Antibody variants against a DUF1971 domain-containing protein

A glutamate on one strand of the target sits among the side chains of the antibody's CDR-H2, marking a site built from strands and their neighboring loops. The target is a DUF1971 domain-containing protein from Pseudomonadota, possibly a single domain of it, and the binder is an antibody Fv. All structures and binding effects described here are inferred by computation, and none is measured.

Target sequence: MSSPQPPDRFYKATPVFDEHTLPDKLRNAHQTKAGTWGVIRVLEGRLRYVIEETQAETVLTPEHPGLVLPGQLHHVEPLGAMRMQVEFYDHPPALDDEA

Starting Fv: VH: QVQLVQSGAEVRKPGASVTVSCKTSGYSFENGNIVWVRQAPGQGLEWMGVIQTFSGKTYFAQKFKGRVTLTRDTSTSTVFMELSSLRSDDTAIYYCARLPGAFLSWRLRHLFSFWGQGTLVTVSS VL: DIVMTQSPLSLPVTPGEAASISCRSSQSVVNKGGVNFLDWYLQKPGQSPQLLIYLASYRATGVPHRFSGSGSGTEFTLKISRVEAEDVGVYYCMQSLKLFTFGQGTKVEIK

The predicted pose of the binder on its target:
């Protein structure tokens, strides 16, 4: 019997931020390095998520995390009180962690 | 389940306008963008425009600028596409959809496209 | 605007044979991070289109493994390793880097 694959894991995560502590870098257009994927986890509240090139936007919630593709320019904005954290992966995030 | 349900078939004369509705369910309306695509008989898919349901911002293919209006009604979770100054070559099936580009900002493994059933619009004199 | 060009436009196949469809863009559809904003759709007869492959090479949920996508930049390929009767329809590539543009479609049919 072969060994199961290790669970998909992020290699880094930010501290938890709230609407006051969210760094300016994340509020303005920025991107991850090539090969770096991100998951934007909302722990409480709502967060506006914008893709810069298309101006596509959506609202992230605890039930709807955001996906950051390598090199995709984006930013976030709090929609009132919120808490959030970003996870970083060196591969596409594991699908079994999504609802 | 995510569903996009469109209004029924329409017949119009050249020069008139038509509105097709797209009612969404099974997700938070503010968390999606609705793309409009048409398909003339025997022809391929043609993108027309997109509305960002959170902000109401719209973007259009150059071919349709000035003739297409996209609006939304959050209280009914519905998007509307109005095409004006109709011509006979506007006869087509019109689809609303959620496509991966805007959807990719949500969840990777739920990267389904979701398409309405299509609405036939016939323009004839 | 980015123009998407598919070949062939018509592809008759015998069940069990492989099929290959190419898609070329007039401009690169890859971003700085190496992500190719190129998706593949299938429209079966009488149905709305359905997503097969997103971001050049990822299969959408529920899509059989006989479908695979490859390529980068301006040249992309969809392969069907063993065509089945249910695979008939029109296949479209679509770029989503700068808004949206569909290719002309490739009609796959059983000969």
């Amino acid at each position: 019997m072969s060994s199961p694959q290790p669970p998909d894991r992020f290699y880094k995560a930010t501290p938890v931020f709230d609407e006051h502590t969210l760094p300016d870098k994340l509020r303005n257009a920025h991107q991850t390095k090539a090969g770096t994927w991100g998951v934007i986890r909302v722990l409480e509240g709502r967060l506006r998520y914008v893709i810069e090139e298309t101006q596509a936007e959506t609202v992230l919630t605890p039930e709807h995390p955001g996906l950051v593709l390598p090199g995709q320019l984006h930013h976030v904005e709090p929609l009132g009180a919120m808490r959030m954290q970003v996870e970083f992966y060196d591969h596409p995030p594991a699908l079994d962690d999504e609802a | 389940q995510v569903q996009l349900v469109q209004s029924g078939a329409e017949v119009r004369k050249p020069g008139a306008s038509v509105t097709v509705s797209c009612k969404t369910s099974g997700y938070s309306f503010e968390n999606g963008n609705i793309v409009w695509v048409r398909q003339a008989p025997g022809q391929g898919l043609e993108w027309m425009g997109v509305i960002q349901t959170f902000s109401g911002k719209t973007y259009f293919a150059q071919k349709f600028k000035g003739r297409v209006t996209l609006t939304r009604d959050t209280s009914t979770s519905t998007v509307f596409m109005e095409l004006s100054s109709l011509r006979s070559d506007d006869t087509a099936i019109y689809y609303c959809a959620r496509l991966p580009g805007a959807f990719l900002s949500w969840r990777l493994r739920h990267l389904f496209s979701f398409w309405g059933q299509g609405t036939l619009v016939t323009v004839s004199s | 605007d980015i123009v998407m060009t598919q070949s062939p436009l018509s592809l008759p196949v015998t069940p069990g044979e492989a099929a290959s469809i190419s898609c070329r863009s007039s401009q690169s559809v890859v971003n700085k991070g190496g992500v190719n904003f190129l998706d593949w759709y299938l429209q079966k007869p009488g149905q709305s289109p359905q997503l097969l492959i997103y971001l050049a090479s990822y299969r959408a949920t529920g899509v059989p493994h006989r479908f695979s996508g490859s390529g980068s930049g301006t040249e992309f390929t969809l392969k069907i390793s063993r065509v089945e009767a249910e695979d008939v329809g029109v296949y479209y590539c679509m770029q989503s880097l700068k808004l949206f543009t569909f290719g002309q479609g490739t009609k796959v049919e059983i000969k």

Heavy and light chain residues carry the prefixes H: and L:, and target residues carry none. Numbering is sequential along each chain and follows no antibody scheme. Initially, H:S55 hydrogen-bonds to that glutamate, E57, while H:Q52 and H:F54 pack against it. CDR-H3 reaches E63 and L95, and the light chain covers L69 and P70. Each variant is built on and compared with the incumbent, the best design so far, and its mutations are kept only if it takes over.

H:L108M + L:G33P is expected to reduce affinity sharply. Originally, H:L108 in CDR-H3 rests on L95, and L:G33 in CDR-L1 grazes A34, G35, P70 and G71. The variant has no reliable pose. Proline may forbid a loop shape that glycine allows, but no contacts are available to check this.

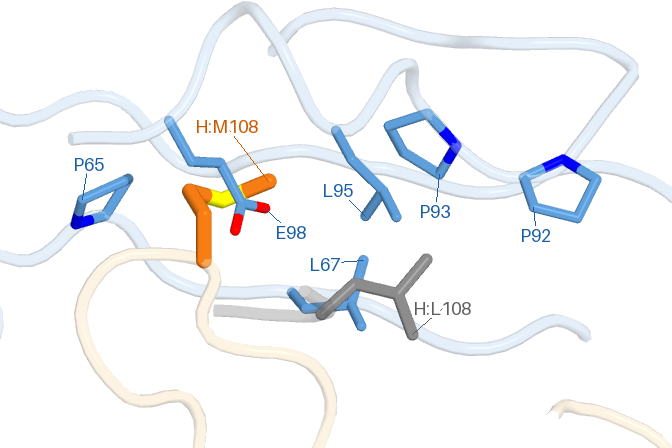
H:L108M near P65, L67 and L95, with the variant overlaid on the earlier pose, the old side chain gray, the new one orange and target residues blue. Each close-up shows one of several predicted models, with close polar atoms joined by dashes; the text counts only contacts that most of the models share.

H:W106K + L:S96N is expected to enhance affinity and becomes the incumbent. In CDR-H3, the tryptophan only skims P65, G66 and L67, whereas the lysine forms a salt bridge and a backbone hydrogen bond with E63. L:N96 in CDR-L3 gains a faint contact with T54. The pose shifts, bringing H:A102 onto Y49 and I51 and pairing the backbone of H:E30 with V59. Charge complementarity and the new seating may both contribute.

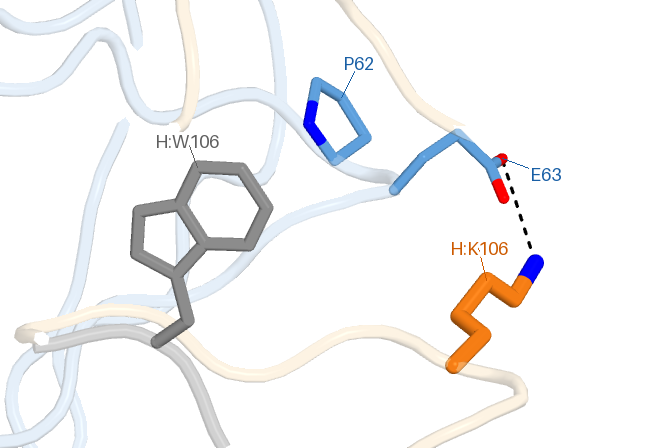
H:W106K beside P62 and E63, with the old binder overlaid on the new pose.

H:A102P + H:H110Y, both in CDR-H3, is expected to help, and the pair is carried forward. Proline retains alanine's packing on Y49 and I51 and its backbone hydrogen bond with L67, perhaps while stiffening the loop. Histidine merely brushes A94, but tyrosine lies against L67 and L95, a plausible match of aromatic ring to hydrophobic surface.

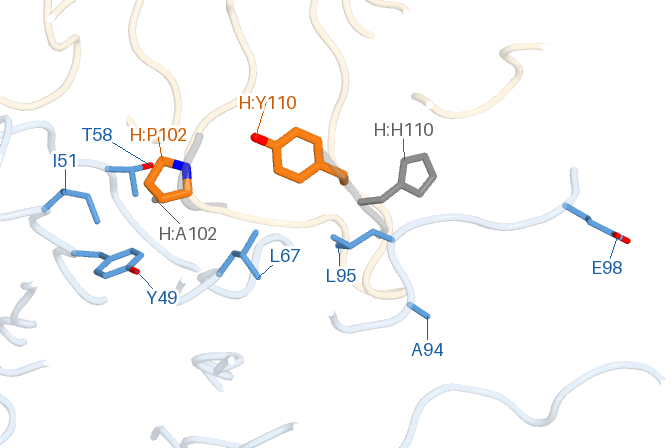
H:A102P and H:H110Y with Y49, I51, L67 and L95.

For H:P102R + H:L104A + H:Y110A + L:L97I, the expectation is a large loss of affinity. The mutations replace the proline on Y49 and I51 with a long charged side chain and truncate both H:L104 and H:Y110, which pack on L67. L:L97 has only a marginal contact with T54. No dependable pose emerges, so lost hydrophobic packing is a likely but unconfirmed cause.

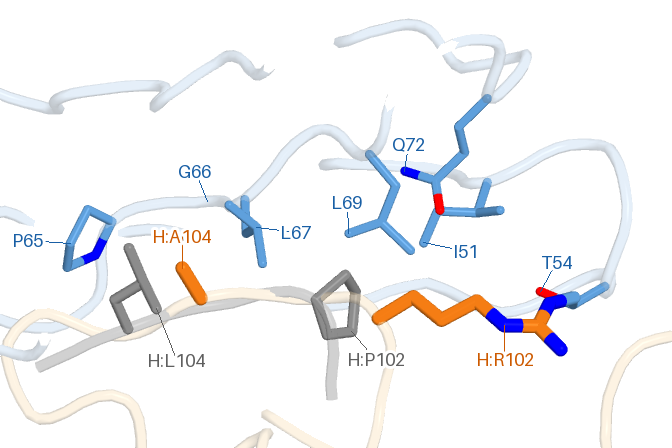
H:P102R and H:L104A near I51, P65, G66 and L67.

H:N31Q + H:G101H is expected to hurt. In CDR-H1, glutamine preserves asparagine's hydrogen bonds to T58 and H64 and also reaches V59. In CDR-H3, histidine packs on I51 and A56 and bonds to T54, where glycine has no stable contact. However, the pose shifts, and H:P102 loses Y49 and its backbone bond with L67. The new contacts seem to come at the expense of better ones.

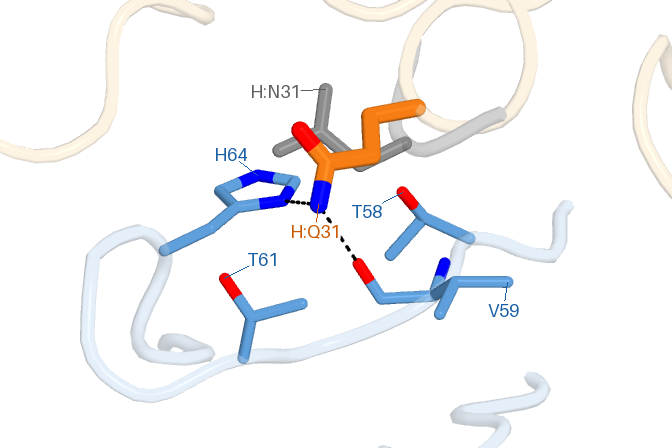
H:N31Q beside T58, V59, T61 and H64.

With H:N33D + H:Q52G, affinity is expected to stay about level, and the incumbent stands. H:N33 in CDR-H1 gives up a hydrogen bond to the E57 backbone, and the aspartate puts negative charge near that glutamate. Glycine in CDR-H2 loses the bond to the Q55 backbone and most of the packing on E57. New contacts, from the H:F54 backbone to E57 and from H:L108 to P65, may compensate.

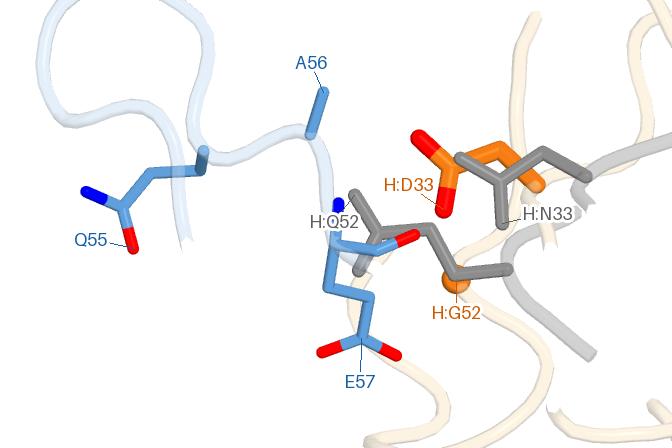
H:Q52G and H:N33D alongside Q55, A56 and E57.

H:L108M + H:R109A + H:Y110F + L:Y58R is expected to hurt substantially. Residue H:108 moves from V39 and R41 to L95, and H:109 loses its slight contacts with A94, D97 and E98. Phenylalanine fails to keep tyrosine's hold on L67 and L95, while arginine in CDR-L2 only grazes P92, on which L:Y58 packs. H:K106 also loses its backbone bond with E63. The damage appears spread across the interface.

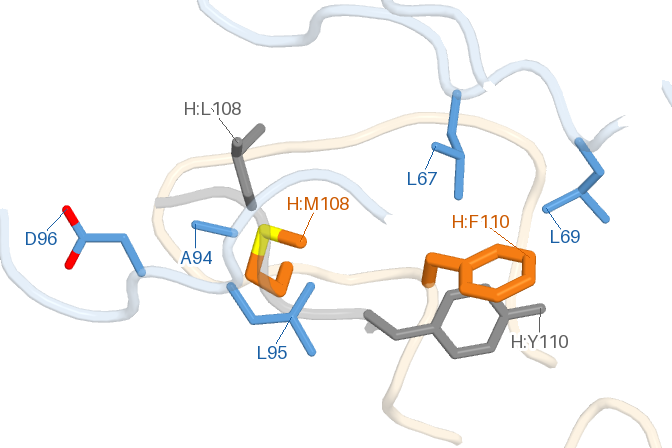
H:L108M and H:Y110F near L67, L69 and L95, with the old binder overlaid on the new pose.

H:P102A + H:K106W, which restores two starting residues, is expected to reduce affinity greatly. In a shifted pose, alanine leaves Y49, I51 and L67 for a backbone bond to Q72. Tryptophan abandons E63 and pairs with L67, while H:L104 loses P65 and L67. Since alanine occupies the Y49 and I51 surface when H:106 is lysine, the tryptophan may drive this rearrangement, though it is not tested alone.

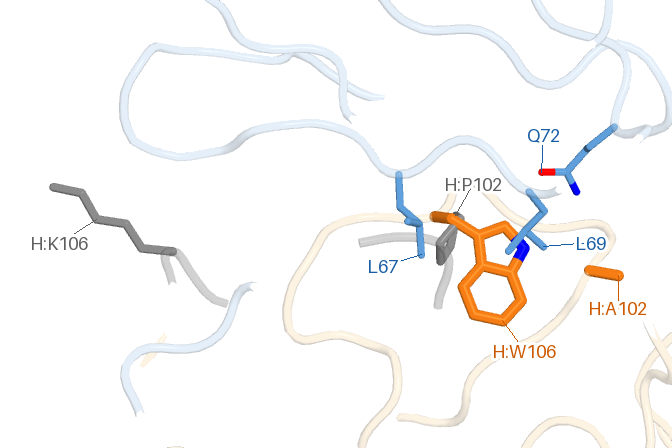
H:K106W and H:P102A near L67, L69 and Q72, with the old binder overlaid on the new pose.

A large drop in affinity is expected from H:F103I + H:K106N. The pose changes, and residue H:103 in CDR-H3 moves from T58 to T54. Asparagine leaves E63 to contact Y49, I51, T58 and the L67 backbone, largely the territory of H:P102, which loses Y49. H:N31 and H:S55 lose backbone bonds to T58 and E57. A basic residue at H:106 may help hold the loop in register.

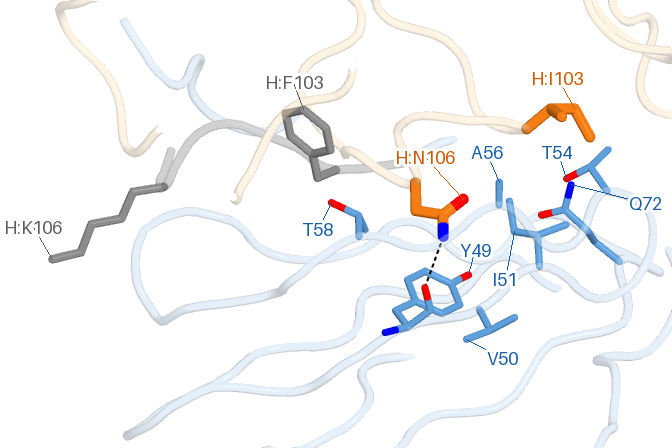
H:K106N and H:F103I near Y49, I51, T54 and T58, with the old binder overlaid on the new pose.

H:F103G + L:K32S + L:Y54R + L:T61V is expected to enhance affinity, and all four mutations pass into the incumbent. Glycine relinquishes most of phenylalanine's contact with T58, and H:P102 now packs there. In CDR-L1, serine hydrogen-bonds to Q31 and the G71 backbone, where lysine only brushes G71. Framework residue L:54 trades packing and a hydrogen bond at L95 for slight contact with L67 and L69, and L:61 in CDR-L2 loses a faint contact with D97. Closer seating of CDR-H3 and the serine's bonds could explain the gain. The H:K106 salt bridge disappears, so it is apparently dispensable.

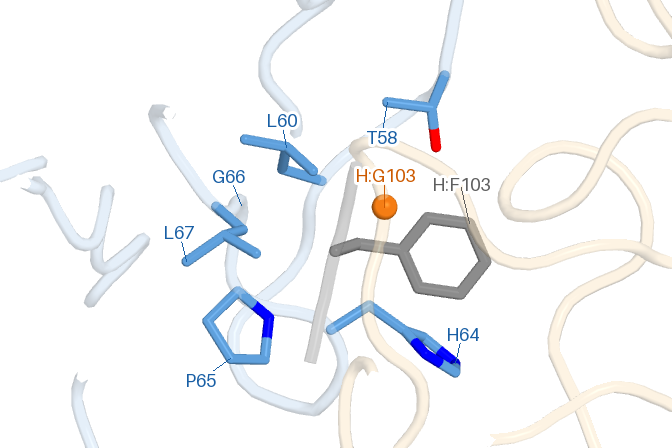
H:F103G near T58, L60, H64 and P65.

H:N33D + H:G103D is expected to reduce affinity. H:D33 keeps the bond to the E57 backbone and packs on A56, but again sits near like charge. H:D103 bonds to and packs on H64, unlike the loosely placed glycine, while H:L104 loses its bond to H64 and H:P102 leaves T58. Because H:N33D is tolerated alongside H:Q52G, disturbance by H:D103 is a reasonable suspect, although the backgrounds differ.

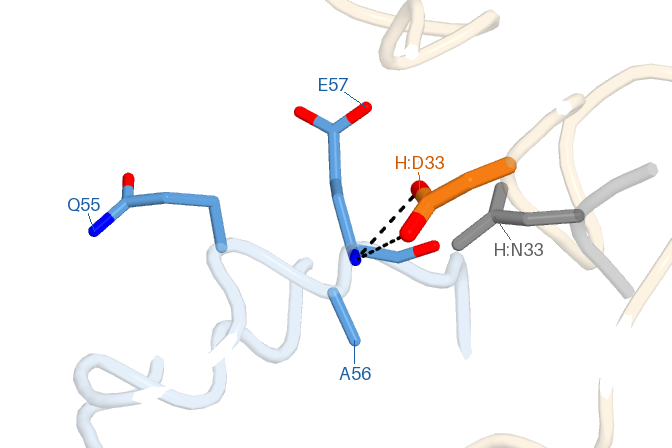
H:N33D beside Q55, A56 and E57.

H:S55R + H:L104S + H:K106R + L:F37Y is expected to hurt severely. H:R55 replaces serine's hydrogen bonds to E57 with salt bridges to E57 and E77, but approaches the positive R48. H:S104 keeps the backbone bond with P65 while losing the bond to H64 and leucine's packing on P65, G66 and L67. H:R106 contacts E63 as lysine does, and L:Y37 in CDR-L1 stays on L69 and adds bonds to E53 and Q72. The added polar contacts apparently cannot offset what is lost.

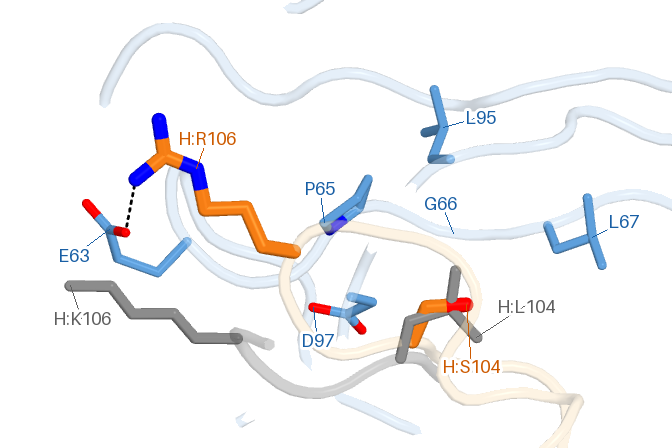
H:L104S and H:K106R with E63, P65, G66 and L67.

H:N31Q + H:Y110M is expected to leave affinity essentially unchanged and is not adopted. Glutamine keeps the bonds involving backbone at T58 and V59 and packs on V59 and H64, but drops asparagine's side-chain bonds to T58 and H64. Methionine stays on L67 and adds L95, giving up tyrosine's bond to the P93 backbone. Both look like even trades, which points tentatively to H:G101H as the liability in the earlier H:N31Q variant.

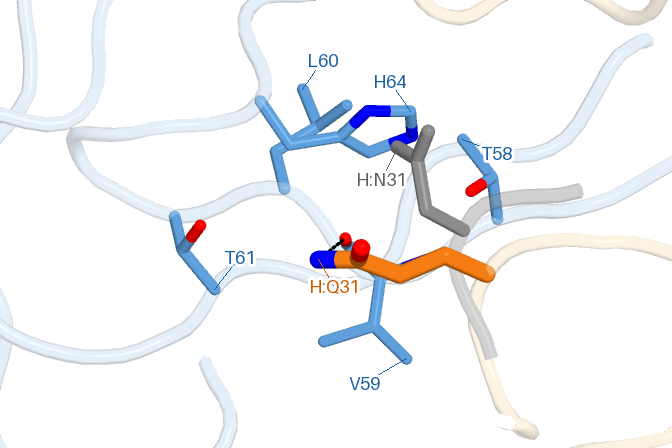
H:N31Q with T58, V59, L60 and H64.

Reduced affinity is expected for H:N31S + H:P102L. The shorter serine retains the backbone bond to T58 and packing on H64, but none of asparagine's side-chain bonds. Leucine keeps proline's contacts and extends to A56 and E57, while H:F54 loses its packing on E57. The extra bulk may crowd the strand, or simply fail to repay the missing hydrogen bonds.

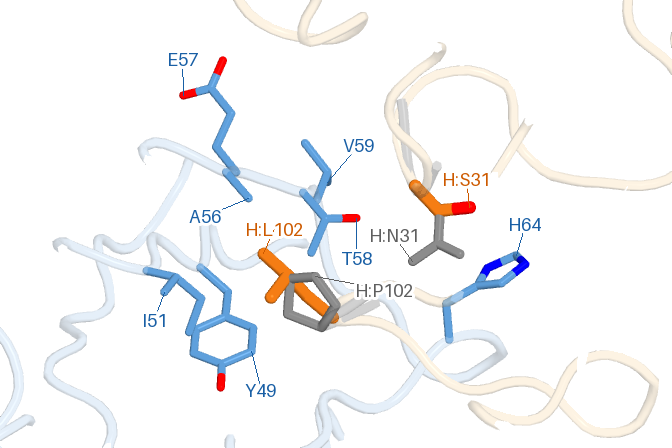
H:P102L and H:N31S with Y49, I51, T58, V59 and H64.

H:N31L + H:F54L is expected to hurt. H:L31 keeps the backbone bond to T58 and still packs on H64, but its nonpolar side chain cannot bond to T58, V59 or H64. In CDR-H2, H:L54 covers R48, E57 and V59 without reaching L79 as phenylalanine does. H:E30, H:N33 and H:Q52 also lose bonds to the target backbone, suggesting a general loosening along this strand.

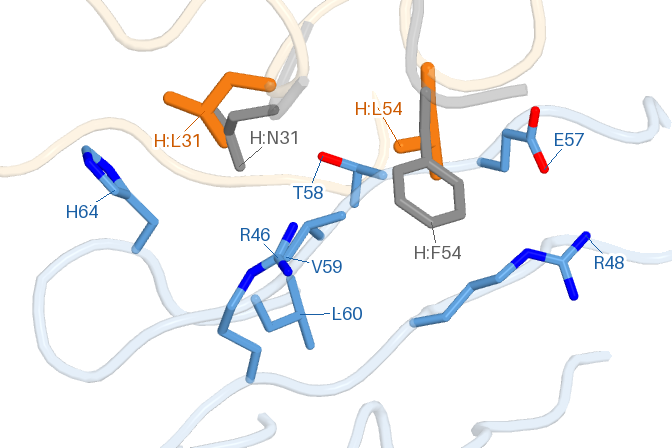
H:F54L and H:N31L near R48, E57, T58, V59 and H64.

H:S55I + H:L108I is expected to reduce affinity by a wide margin. H:I55 merely packs on E57, where serine hydrogen-bonds through both backbone and side chain. Neither residue at H:108 makes a stable target contact. H:Q52 switches from E57 to Q55, and H:L104 and H:Y110 lose their bonds to H64 and P93. Depriving the carboxylate of its partners is the most direct explanation, although H:L108I could reshape CDR-H3.

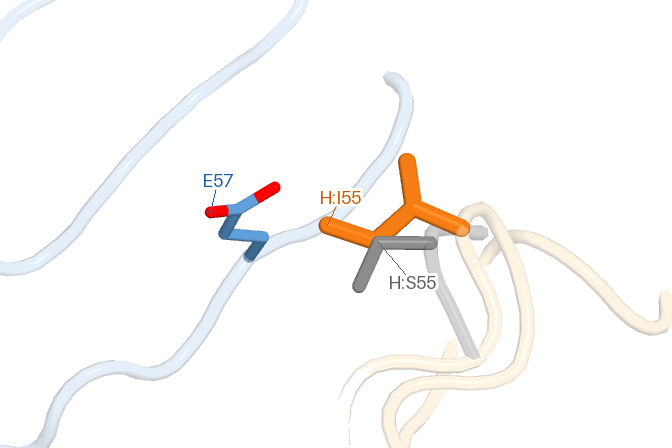
H:S55I beside E57.

The best design overall carries H:A102P + H:F103G + H:W106K + H:H110Y + L:K32S + L:Y54R + L:T61V + L:S96N. Its modelled interface is confident, and it is expected to bind far better than the starting Fv.

Final Fv: VH: QVQLVQSGAEVRKPGASVTVSCKTSGYSFENGNIVWVRQAPGQGLEWMGVIQTFSGKTYFAQKFKGRVTLTRDTSTSTVFMELSSLRSDDTAIYYCARLPGPGLSKRLRYLFSFWGQGTLVTVSS VL: DIVMTQSPLSLPVTPGEAASISCRSSQSVVNSGGVNFLDWYLQKPGQSPQLLIRLASYRAVGVPHRFSGSGSGTEFTLKISRVEAEDVGVYYCMQNLKLFTFGQGTKVEIK

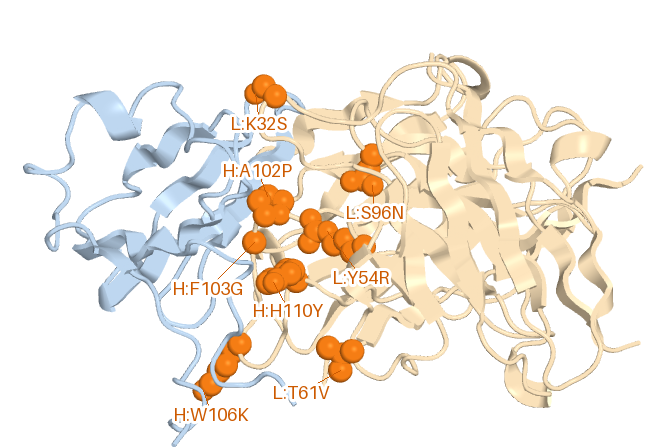
The final complex, with the target pale blue, the binder pale orange and side chains that differ from the start shown as orange spheres.

The predictions favor a binder that hydrogen-bonds along E57, T58 and V59 and packs against the adjacent hydrophobic surface, though mutations made in groups leave individual contributions uncertain. The strand suits a small hydroxyl at H:55, an amide at H:31 and an aromatic at H:54 that reaches from R48 to L79. In CDR-H3, the predictions favor proline at H:102 on Y49 and I51, glycine at H:103, leucine at H:104 over P65 to L67, lysine at H:106 by E63, and tyrosine or methionine at H:110 on L67. The light chain contributes serine at L:32 for Q31 and G71, and hydrophobic cover for L69, W37 and P92 from L:F37, L:L55 and L:Y58. They disfavor variants that strip the packing on L67, remove the hydroxyl facing E57, put proline at L:33, or win new contacts by displacing CDR-H3.